# Ranking nanobody variants against a DUF3408 protein

The target, a DUF3408 domain-containing protein from Bacteroidales: MSANVCREYPTPKRISAKIRRGTLEAYKQAFLVPAKLTDRRAVYLSRETQERADFVVRRLGDRDANLSSFVEHIVRAHLEDYAEEIEEWRNL

The starting nanobody: QGQLVESGGGLVQPGGSLRLSCADAGDNSVISLMAWYRQAPGKERELVARIGFLGKPYYADFVKGRFTISRDNAKSTLYLQMNSLKPEDTAMYYCARRSLSSEPGEYDYWGQGTRVTVSA

Folding the sequences together gives this model.
Amino acid sequence: MSANVCREYPTPKRISAKIRRGTLEAYKQAFLVPAKLTDRRAVYLSRETQERADFVVRRLGDRDANLSSFVEHIVRAHLEDYAEEIEEWRNL
Amino acid sequence: QGQLVESGGGLVQPGGSLRLSCADAGDNSVISLMAWYRQAPGKERELVARIGFLGKPYYADFVKGRFTISRDNAKSTLYLQMNSLKPEDTAMYYCARRSLSSEPGEYDYWGQGTRVTVSA
Repeated sequence: MSANVCREYPTPKRISAKIRRGTLEAYKQAFLVPAKLTDRRAVYLSRETQERADFVVRRLGDRDANLSSFVEHIVRAHLEDYAEEIEEWRNL
Repeated sequence: QGQLVESGGGLVQPGGSLRLSCADAGDNSVISLMAWYRQAPGKERELVARIGFLGKPYYADFVKGRFTISRDNAKSTLYLQMNSLKPEDTAMYYCARRSLSSEPGEYDYWGQGTRVTVSA
């Protein structure tokens, strides 16, 4: 029956520029701020992912934003949000 | 600077429902972890529900599907929909917020609380 399922995502409601600026500022404060990275270790991203992440940092970040802190904050957010499930899954 | 204000508490009968709100007045520029805690008289403050930085909800075991946490980022408001309320849910309910740069387990802001009383 999968072929009969119509997947229509609603068009995002047009919201005011003030609200969009507020959500942008929230995004910047969470992900595009400096991070102190001690005892750093390299990880690798695919070129496409790195280029897309660099674009976000260059377009939306302030002078102090960089790719490393951006990736750090994204990973931190994920690990925080899934901490309990990861612990549960580890014990399966 | 951000101020958290809870509302929506009140007196309800067992089995009833309440919707708590937590307004983050004057500071809607931060994606943050937000949580509801509760404290009954003579007891320690305990986590009820949390919504993470990416919107992932987490619920204490005692909630057992009765409560739903949600957040409207456009309004900078956190909600707790409380259904099938029991007398043991009677407590002061607090909203809390933590930024991603803060230490895990440390909340940056707490509200003053809103009282929920469940009695016949």

The site was largely helical. The nanobody's CDR1 lay against a hydrophobic patch formed by the target's Ala26, Tyr27, Ala30 and Phe31. CDR2 and CDR3 covered a second target stretch, from His73 to Glu85, which ended in a run of acidic side chains. Numbering is sequential along each chain and follows no antibody scheme.

All structures and binding outcomes here were predictions, with no experiment behind them. Each candidate was built on, and compared with, the best design up to that point, called the template.

## Gly55→Ile

Gly55, in CDR2, only grazed the target's Asp81. The Gly55→Ile variant lost predicted affinity and was set aside. It could not be placed reliably on the target, perhaps because the loop needed a backbone shape that suits glycine better than a β-branched residue.

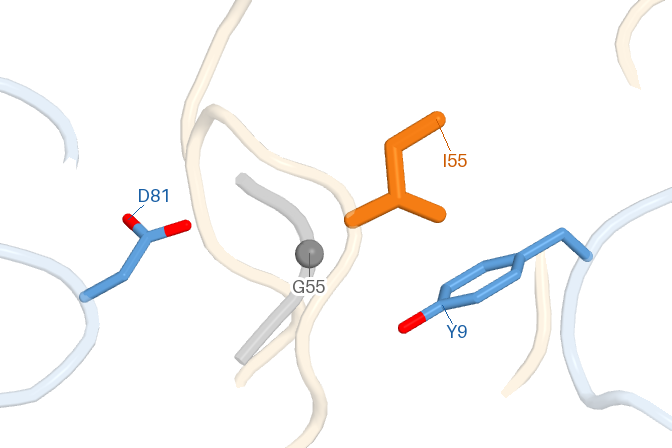
Gly55→Ile with target Tyr9 and Asp81, showing the old residue in gray, the new one in orange and the target's residues in blue. Here and below, any dashes link polar atoms that lie close in one sampled model; the description keeps to bonds found in a majority of the models.

## Ser101→Gln

Ser101, in CDR3, had no consistent contact with the target. The short version for Ser101→Gln: better predicted binding, and a new template.

Glutamine hydrogen-bonded to the target's His73 and to the backbone of its Gln29 and Ala30. The longer side chain probably reached partners that serine could not. Meanwhile, the binder's Ser29 lost its packing against target Glu25 and its backbone hydrogen bond with target Ala26.

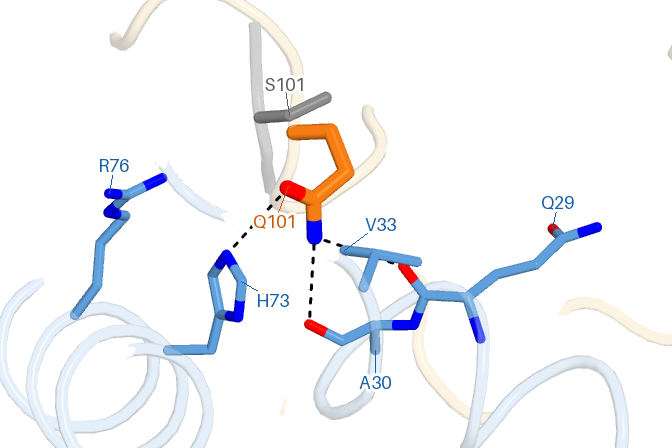
Ser101→Gln with target Gln29, Ala30, Val33, His73 and Arg76.

## Phe53→Arg

Phe53, in CDR2, rested against the target's Ala77 and Glu80, and its backbone hydrogen-bonded to Asp81. In the template, Phe53→Arg appeared highly unfavorable to modelled binding and was dropped. No trustworthy complex emerged. Although arginine complements the nearby acids in charge, it was probably a poor substitute for a flat, nonpolar ring lying on the helix.

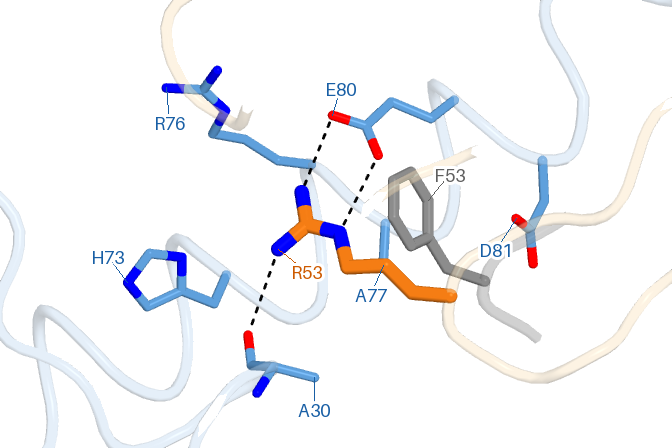
Phe53→Arg with target residues including Arg76, Ala77, Glu80 and Asp81.

## Ile31→Val

Ile31, in CDR1, touched the target's Ala30 and Phe31 in this template. With Ile31→Val, predicted association was about on par with the template, which kept its isoleucine. Valine met target Ala26 and Ala30, and the binder's Leu100 also picked up target Ala30. The small gains and losses in packing may have cancelled.

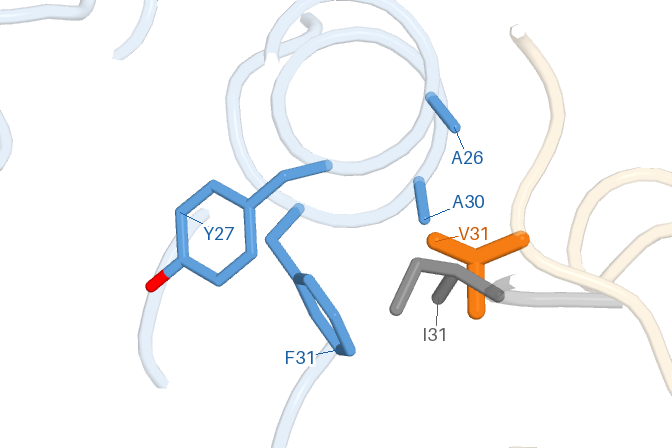
Ile31→Val with target Ala26, Tyr27, Ala30 and Phe31.

## Gln101→Gly

Gln101 linked CDR3 to the target's His73 and to the backbone of its Gln29 and Ala30. The Gln101→Gly variant was predicted to be a worse binder than the template, so glutamine stayed. Glycine made no lasting contact, and the binder's Ile31 came away from target Phe31. Both glycine and serine had now ranked below glutamine, suggesting that its hydrogen bonds mattered.

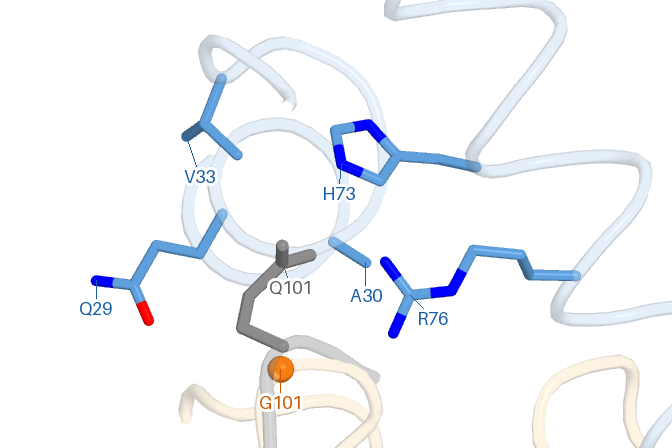
Gln101→Gly with target Gln29, Ala30, Val33, His73 and Arg76.

## Arg50→Asn

Arg50, in CDR2, formed a salt bridge with the target's Glu84. Arg50→Asn versus the template: predicted to be far weaker, and discarded. The variant's position on the target was uncertain, but short, neutral asparagine presumably lacked both the reach and the charge to hold that glutamate.

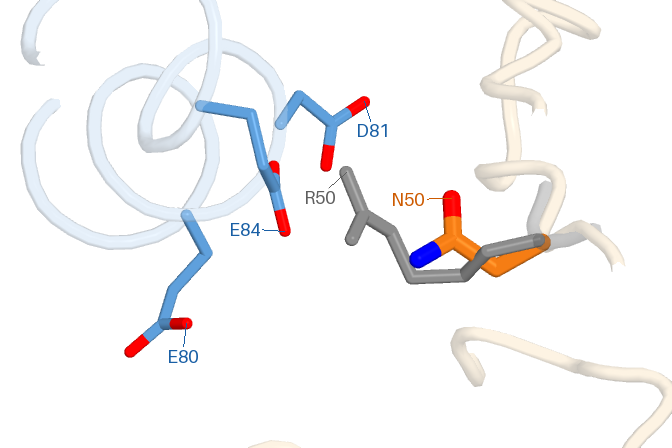
Arg50→Asn, laid onto the earlier design's pose, with target Glu80, Asp81 and Glu84.

## Gly52→Pro

Gly52, also in CDR2, made only glancing contact with the target's Asp81. The Gly52→Pro variant suffered a large loss of computed affinity and went no further. There was no dependable complex to inspect. Proline adds bulk and restricts the backbone, and either effect could have displaced the binder's neighboring Phe53 and Leu54.

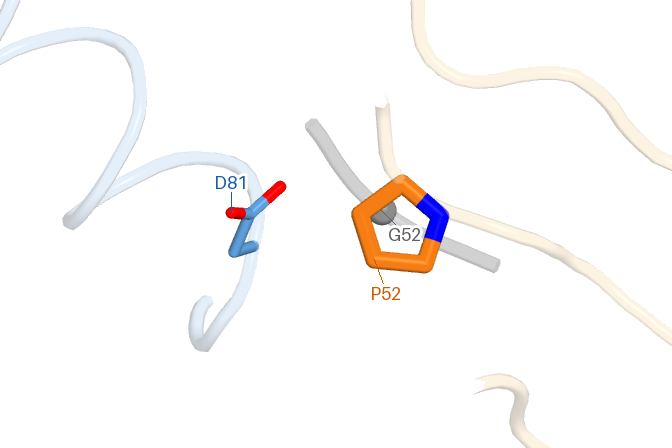
Gly52→Pro with target Asp81.

## Tyr58→Asn

Tyr58, in CDR2, leaned on the target's Glu84. In short, Tyr58→Asn was expected to bind worse, and tyrosine remained. Asparagine did hydrogen-bond to target Glu84 and Glu85. Such bonds compete with water, however, and probably did not repay the loss of the ring's packing.

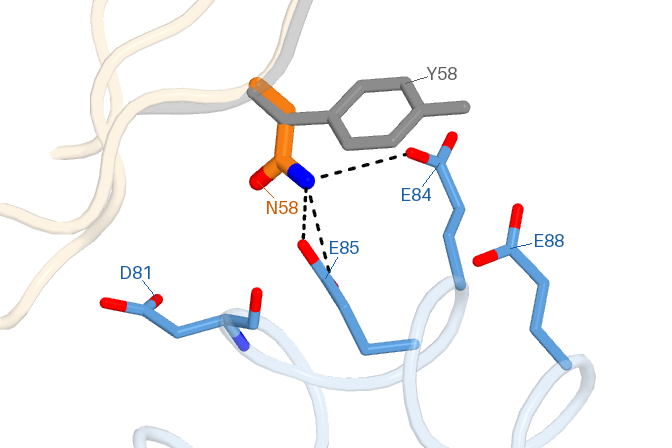
Tyr58→Asn with target Asp81, Glu84, Glu85 and Glu88.

## Leu100→Gly

Leu100, in CDR3, sat among the target's Phe31, His73, Arg76 and Ala77, spanning both parts of the site. Placed in the template, Leu100→Gly looked very unfavorable to predicted binding and was rejected. The nanobody no longer had a well-defined placement. Removing the side chain likely left a hydrophobic gap and loosened the loop.

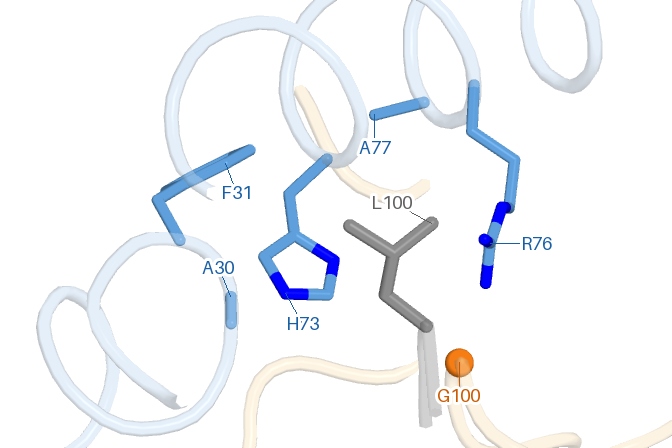
Leu100→Gly with target Ala30, Phe31, His73, Arg76 and Ala77.

## Leu54→Ser

Leu54, in CDR2, lay across the target's Ala77, His78 and Asp81, with a hydrogen bond from its backbone to Asp81. For the binder carrying Leu54→Ser, modelled association roughly matched the template, which stayed unchanged.

Serine kept the backbone bond and added one from its hydroxyl to the same aspartate. The binder's Lys56 also traded its packing against Asp81 for a hydrogen bond to that residue's backbone. Here, polar contacts seemed to compensate for lost packing.

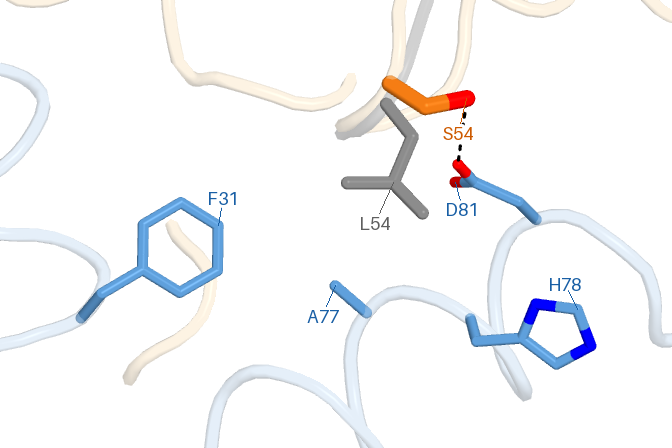
Leu54→Ser with target Phe31, Ala77, His78 and Asp81.

## Ile31→Leu/Gln101→Ser

The binder's Ile31 touched target Ala30 and Phe31, while its Gln101 hydrogen-bonded to target Gln29, Ala30 and His73. The Ile31→Leu/Gln101→Ser variant was computed to be a poorer binder than the template and was not kept. Leucine retained isoleucine's partners, whereas serine held none of glutamine's. The lost hydrogen bonds were a plausible cause, though leucine's own effect was not isolated.

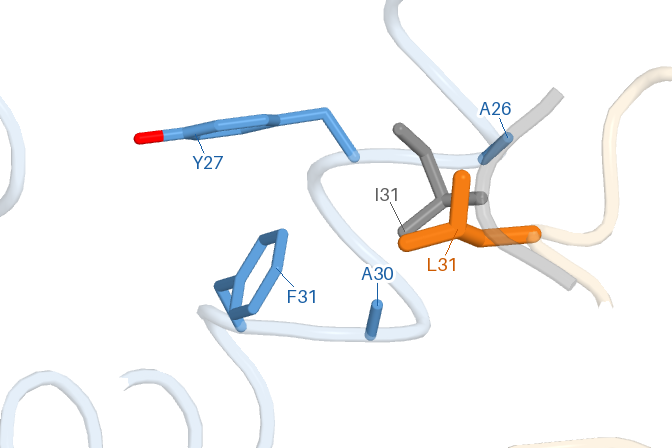
The Ile31→Leu swap with target Ala26, Tyr27, Ala30 and Phe31.

## Gly52→Lys

The binder's Gly52 still just brushed target Asp81. Gly52→Lys against the template: much weaker in the prediction, so glycine stayed. Despite the nearby acids, no convincing bound arrangement appeared. With both proline and lysine faring badly, this position probably had little room for a side chain or needed glycine's backbone freedom.

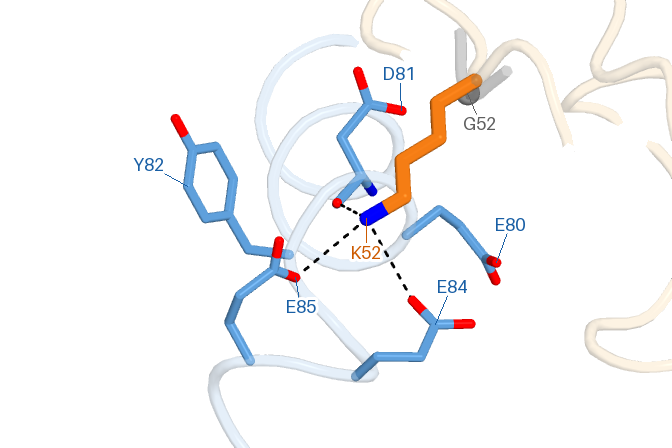
Gly52→Lys with target Glu80, Asp81, Tyr82, Glu84 and Glu85.

## Val30→Ala/Ile31→Thr

In CDR1, Val30 rested on the target's Thr23, and Ile31 on the target's Ala30 and Phe31. The Val30→Ala/Ile31→Thr variant gained predicted affinity and became the template.

The new alanine only skimmed target Thr23 and Ala26. Threonine stayed against target Phe31 and hydrogen-bonded to the backbone of Ala26. That combination of packing and a polar anchor may have helped, but this candidate alone could not divide the credit between the swaps.

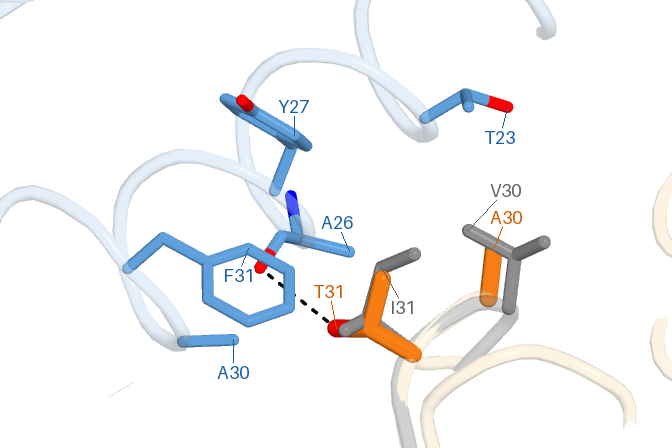
Val30→Ala/Ile31→Thr with target Thr23, Ala26, Tyr27, Ala30 and Phe31.

## Lys56→Gly

Lys56, in CDR2, ran along the target's Asp81 and Tyr82 and formed a salt bridge with Glu85. The verdict on Lys56→Gly: far worse expected binding, and no change of template. The complex was too uncertain to read. Glycine removed both the positive charge and the long aliphatic stem, and either loss could have mattered.

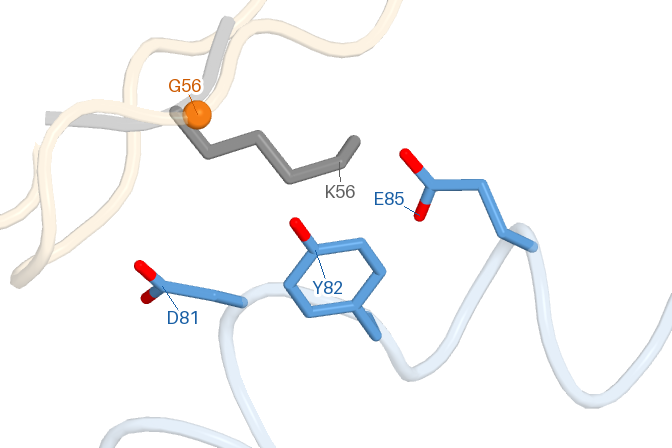
Lys56→Gly with target Asp81, Tyr82 and Glu85.

## Ala30→Met

The binder's Ala30 lightly touched target Thr23 and Ala26. Introduced into the template, Ala30→Met seemed unfavorable to computed binding, so alanine was retained. Methionine settled against target Thr23, and the binder's Thr31 gained packing against target Ala26. These added contacts did not explain the decline, though ordering a long, flexible side chain may have carried a cost.

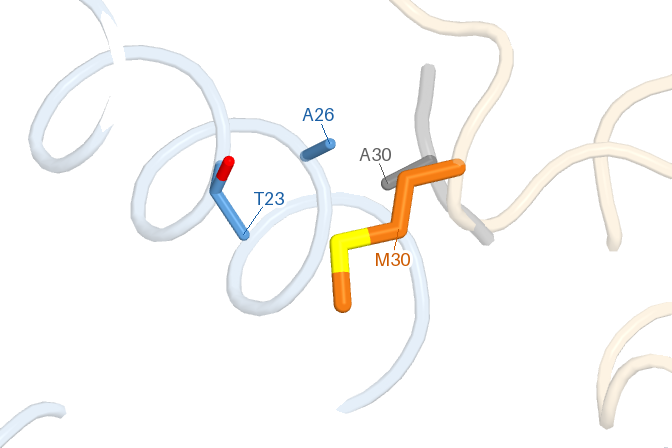
The binder's Ala30→Met with target Thr23 and Ala26.

## Thr31→Ile

The binder's Thr31 hydrogen-bonded to the backbone of target Ala26 and touched target Phe31. With Thr31→Ile, predicted association was disfavored relative to the template, which kept threonine.

Isoleucine contacted target Ala26, Tyr27, Ala30 and Phe31, and the binder's Gln101 regained a bond to the backbone of target Gln29. Even so, this reversal showed that threonine ranked above isoleucine when the binder had alanine at position 30, possibly because of its hydroxyl.

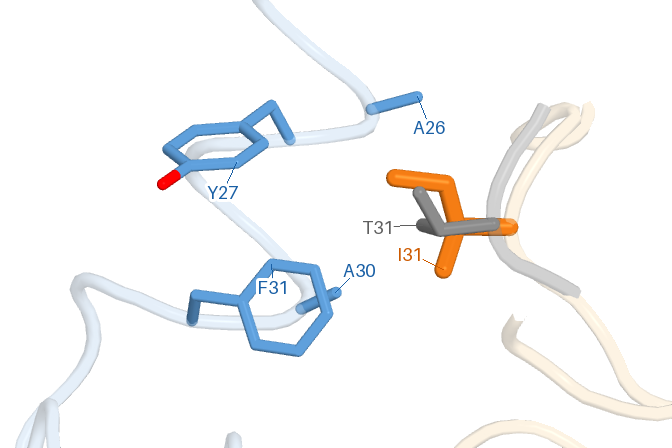
Thr31→Ile with target Ala26, Tyr27, Ala30 and Phe31.

## Phe53→Arg/Gln101→Phe

The binder's Phe53 engaged target Ala77, Glu80 and Asp81, while its Gln101 bonded to the backbone of target Ala30. The Phe53→Arg/Gln101→Phe variant was modelled as a far worse binder than the template and was discarded. Its contacts could not be assigned with confidence. Phe53→Arg alone had already been very costly, so little could be inferred about phenylalanine at position 101.

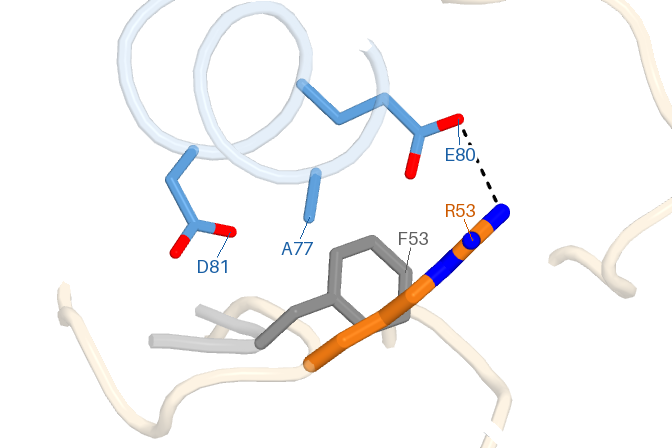
The Phe53→Arg swap with target Ala77, Glu80 and Asp81.

## Thr31→Leu/Lys56→Asn

The binder's Thr31 engaged target Ala26 and Phe31, and its Lys56 met target Asp81, Tyr82 and Glu85. Thr31→Leu/Lys56→Asn versus the template: weaker predicted binding, so neither swap was carried forward.

Leucine touched target Tyr27, Ala30 and Phe31. Asparagine lay against target Asp81 and Tyr82 and hydrogen-bonded to Asp81 and Glu85. The binder's Arg50 and Gly55 also gained bonds to target Asp81, and its Gln101 to target Gln29. These may not have made up for lysine's salt bridge or threonine's hydrogen bond, but the two losses could not be separated.

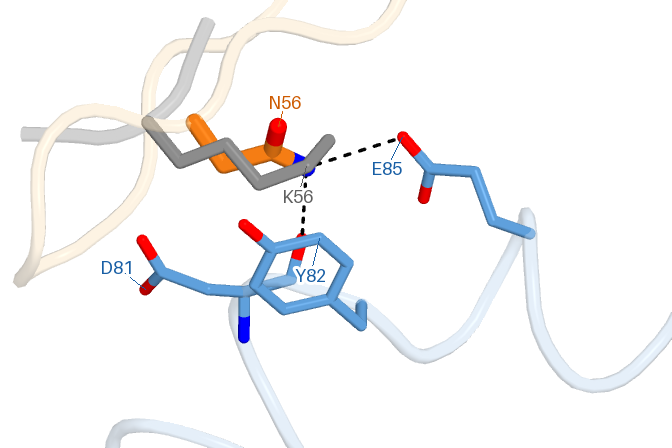
The Lys56→Asn swap with target Asp81, Tyr82 and Glu85.

## Thr31→Phe

The binder's Thr31 still bonded to the backbone of target Ala26 and rested on target Phe31. The Thr31→Phe variant gained modelled affinity and replaced the template.

The new ring lay against the target's Ala26, Tyr27 and Phe31. Aromatic packing may have more than repaid the lost hydrogen bond. Hydrophobicity alone was an unlikely explanation, since isoleucine had touched the same residues and ranked below threonine.

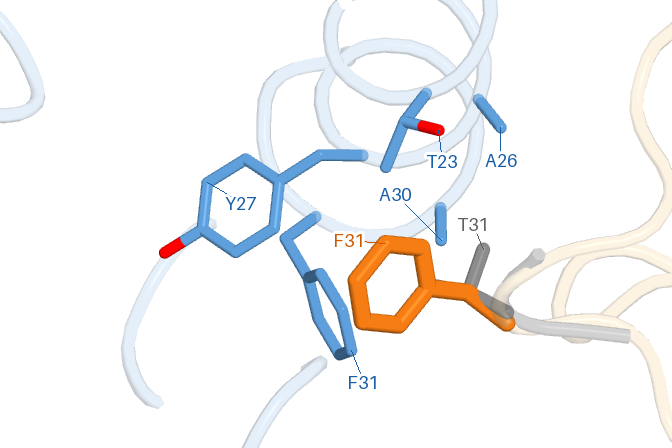
Thr31→Phe with target Thr23, Ala26, Tyr27, Ala30 and Phe31.

## Val30→Ala/Ile31→Phe/Ser101→Gln together

The best design overall carried these three swaps and was predicted to bind far better than the starting nanobody, with a confidently modelled interface.

Its sequence: QGQLVESGGGLVQPGGSLRLSCADAGDNSAFSLMAWYRQAPGKERELVARIGFLGKPYYADFVKGRFTISRDNAKSTLYLQMNSLKPEDTAMYYCARRSLQSEPGEYDYWGQGTRVTVSA

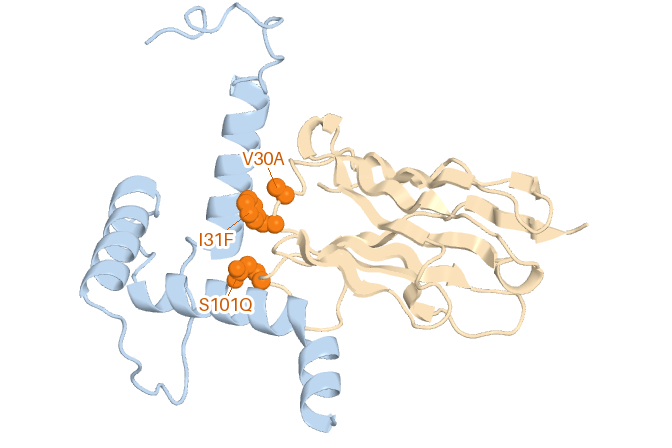
The final complex, with the target in pale blue, the binder in pale orange and the side chains that differ from the start as orange spheres.

Along the target's acidic stretch, the predictions favored well-placed positive charges: binder Arg50 against target Glu84, and binder Lys56 against target Glu85. Binder Arg98 paired with target Glu80 but was never varied. They also favored substantial packing side chains on the binder, namely Phe53, Tyr58 and Leu100, while position 54 accepted either leucine or serine.

Toward the target's hydrophobic patch, the predictions favored an aromatic ring at binder position 31, with threonine next, and alanine over methionine at binder position 30. At position 101 they preferred glutamine, long and polar enough to reach both the target's backbone and its His73.

The changes to avoid in the binder, by these predictions, were bulk or rigidity at Gly52 and Gly55, arginine in place of Phe53, and cutting back Arg50, Lys56 or Leu100. Neither extra positive charge nor extra contacts guaranteed better predicted binding, so each side chain had to suit its own position.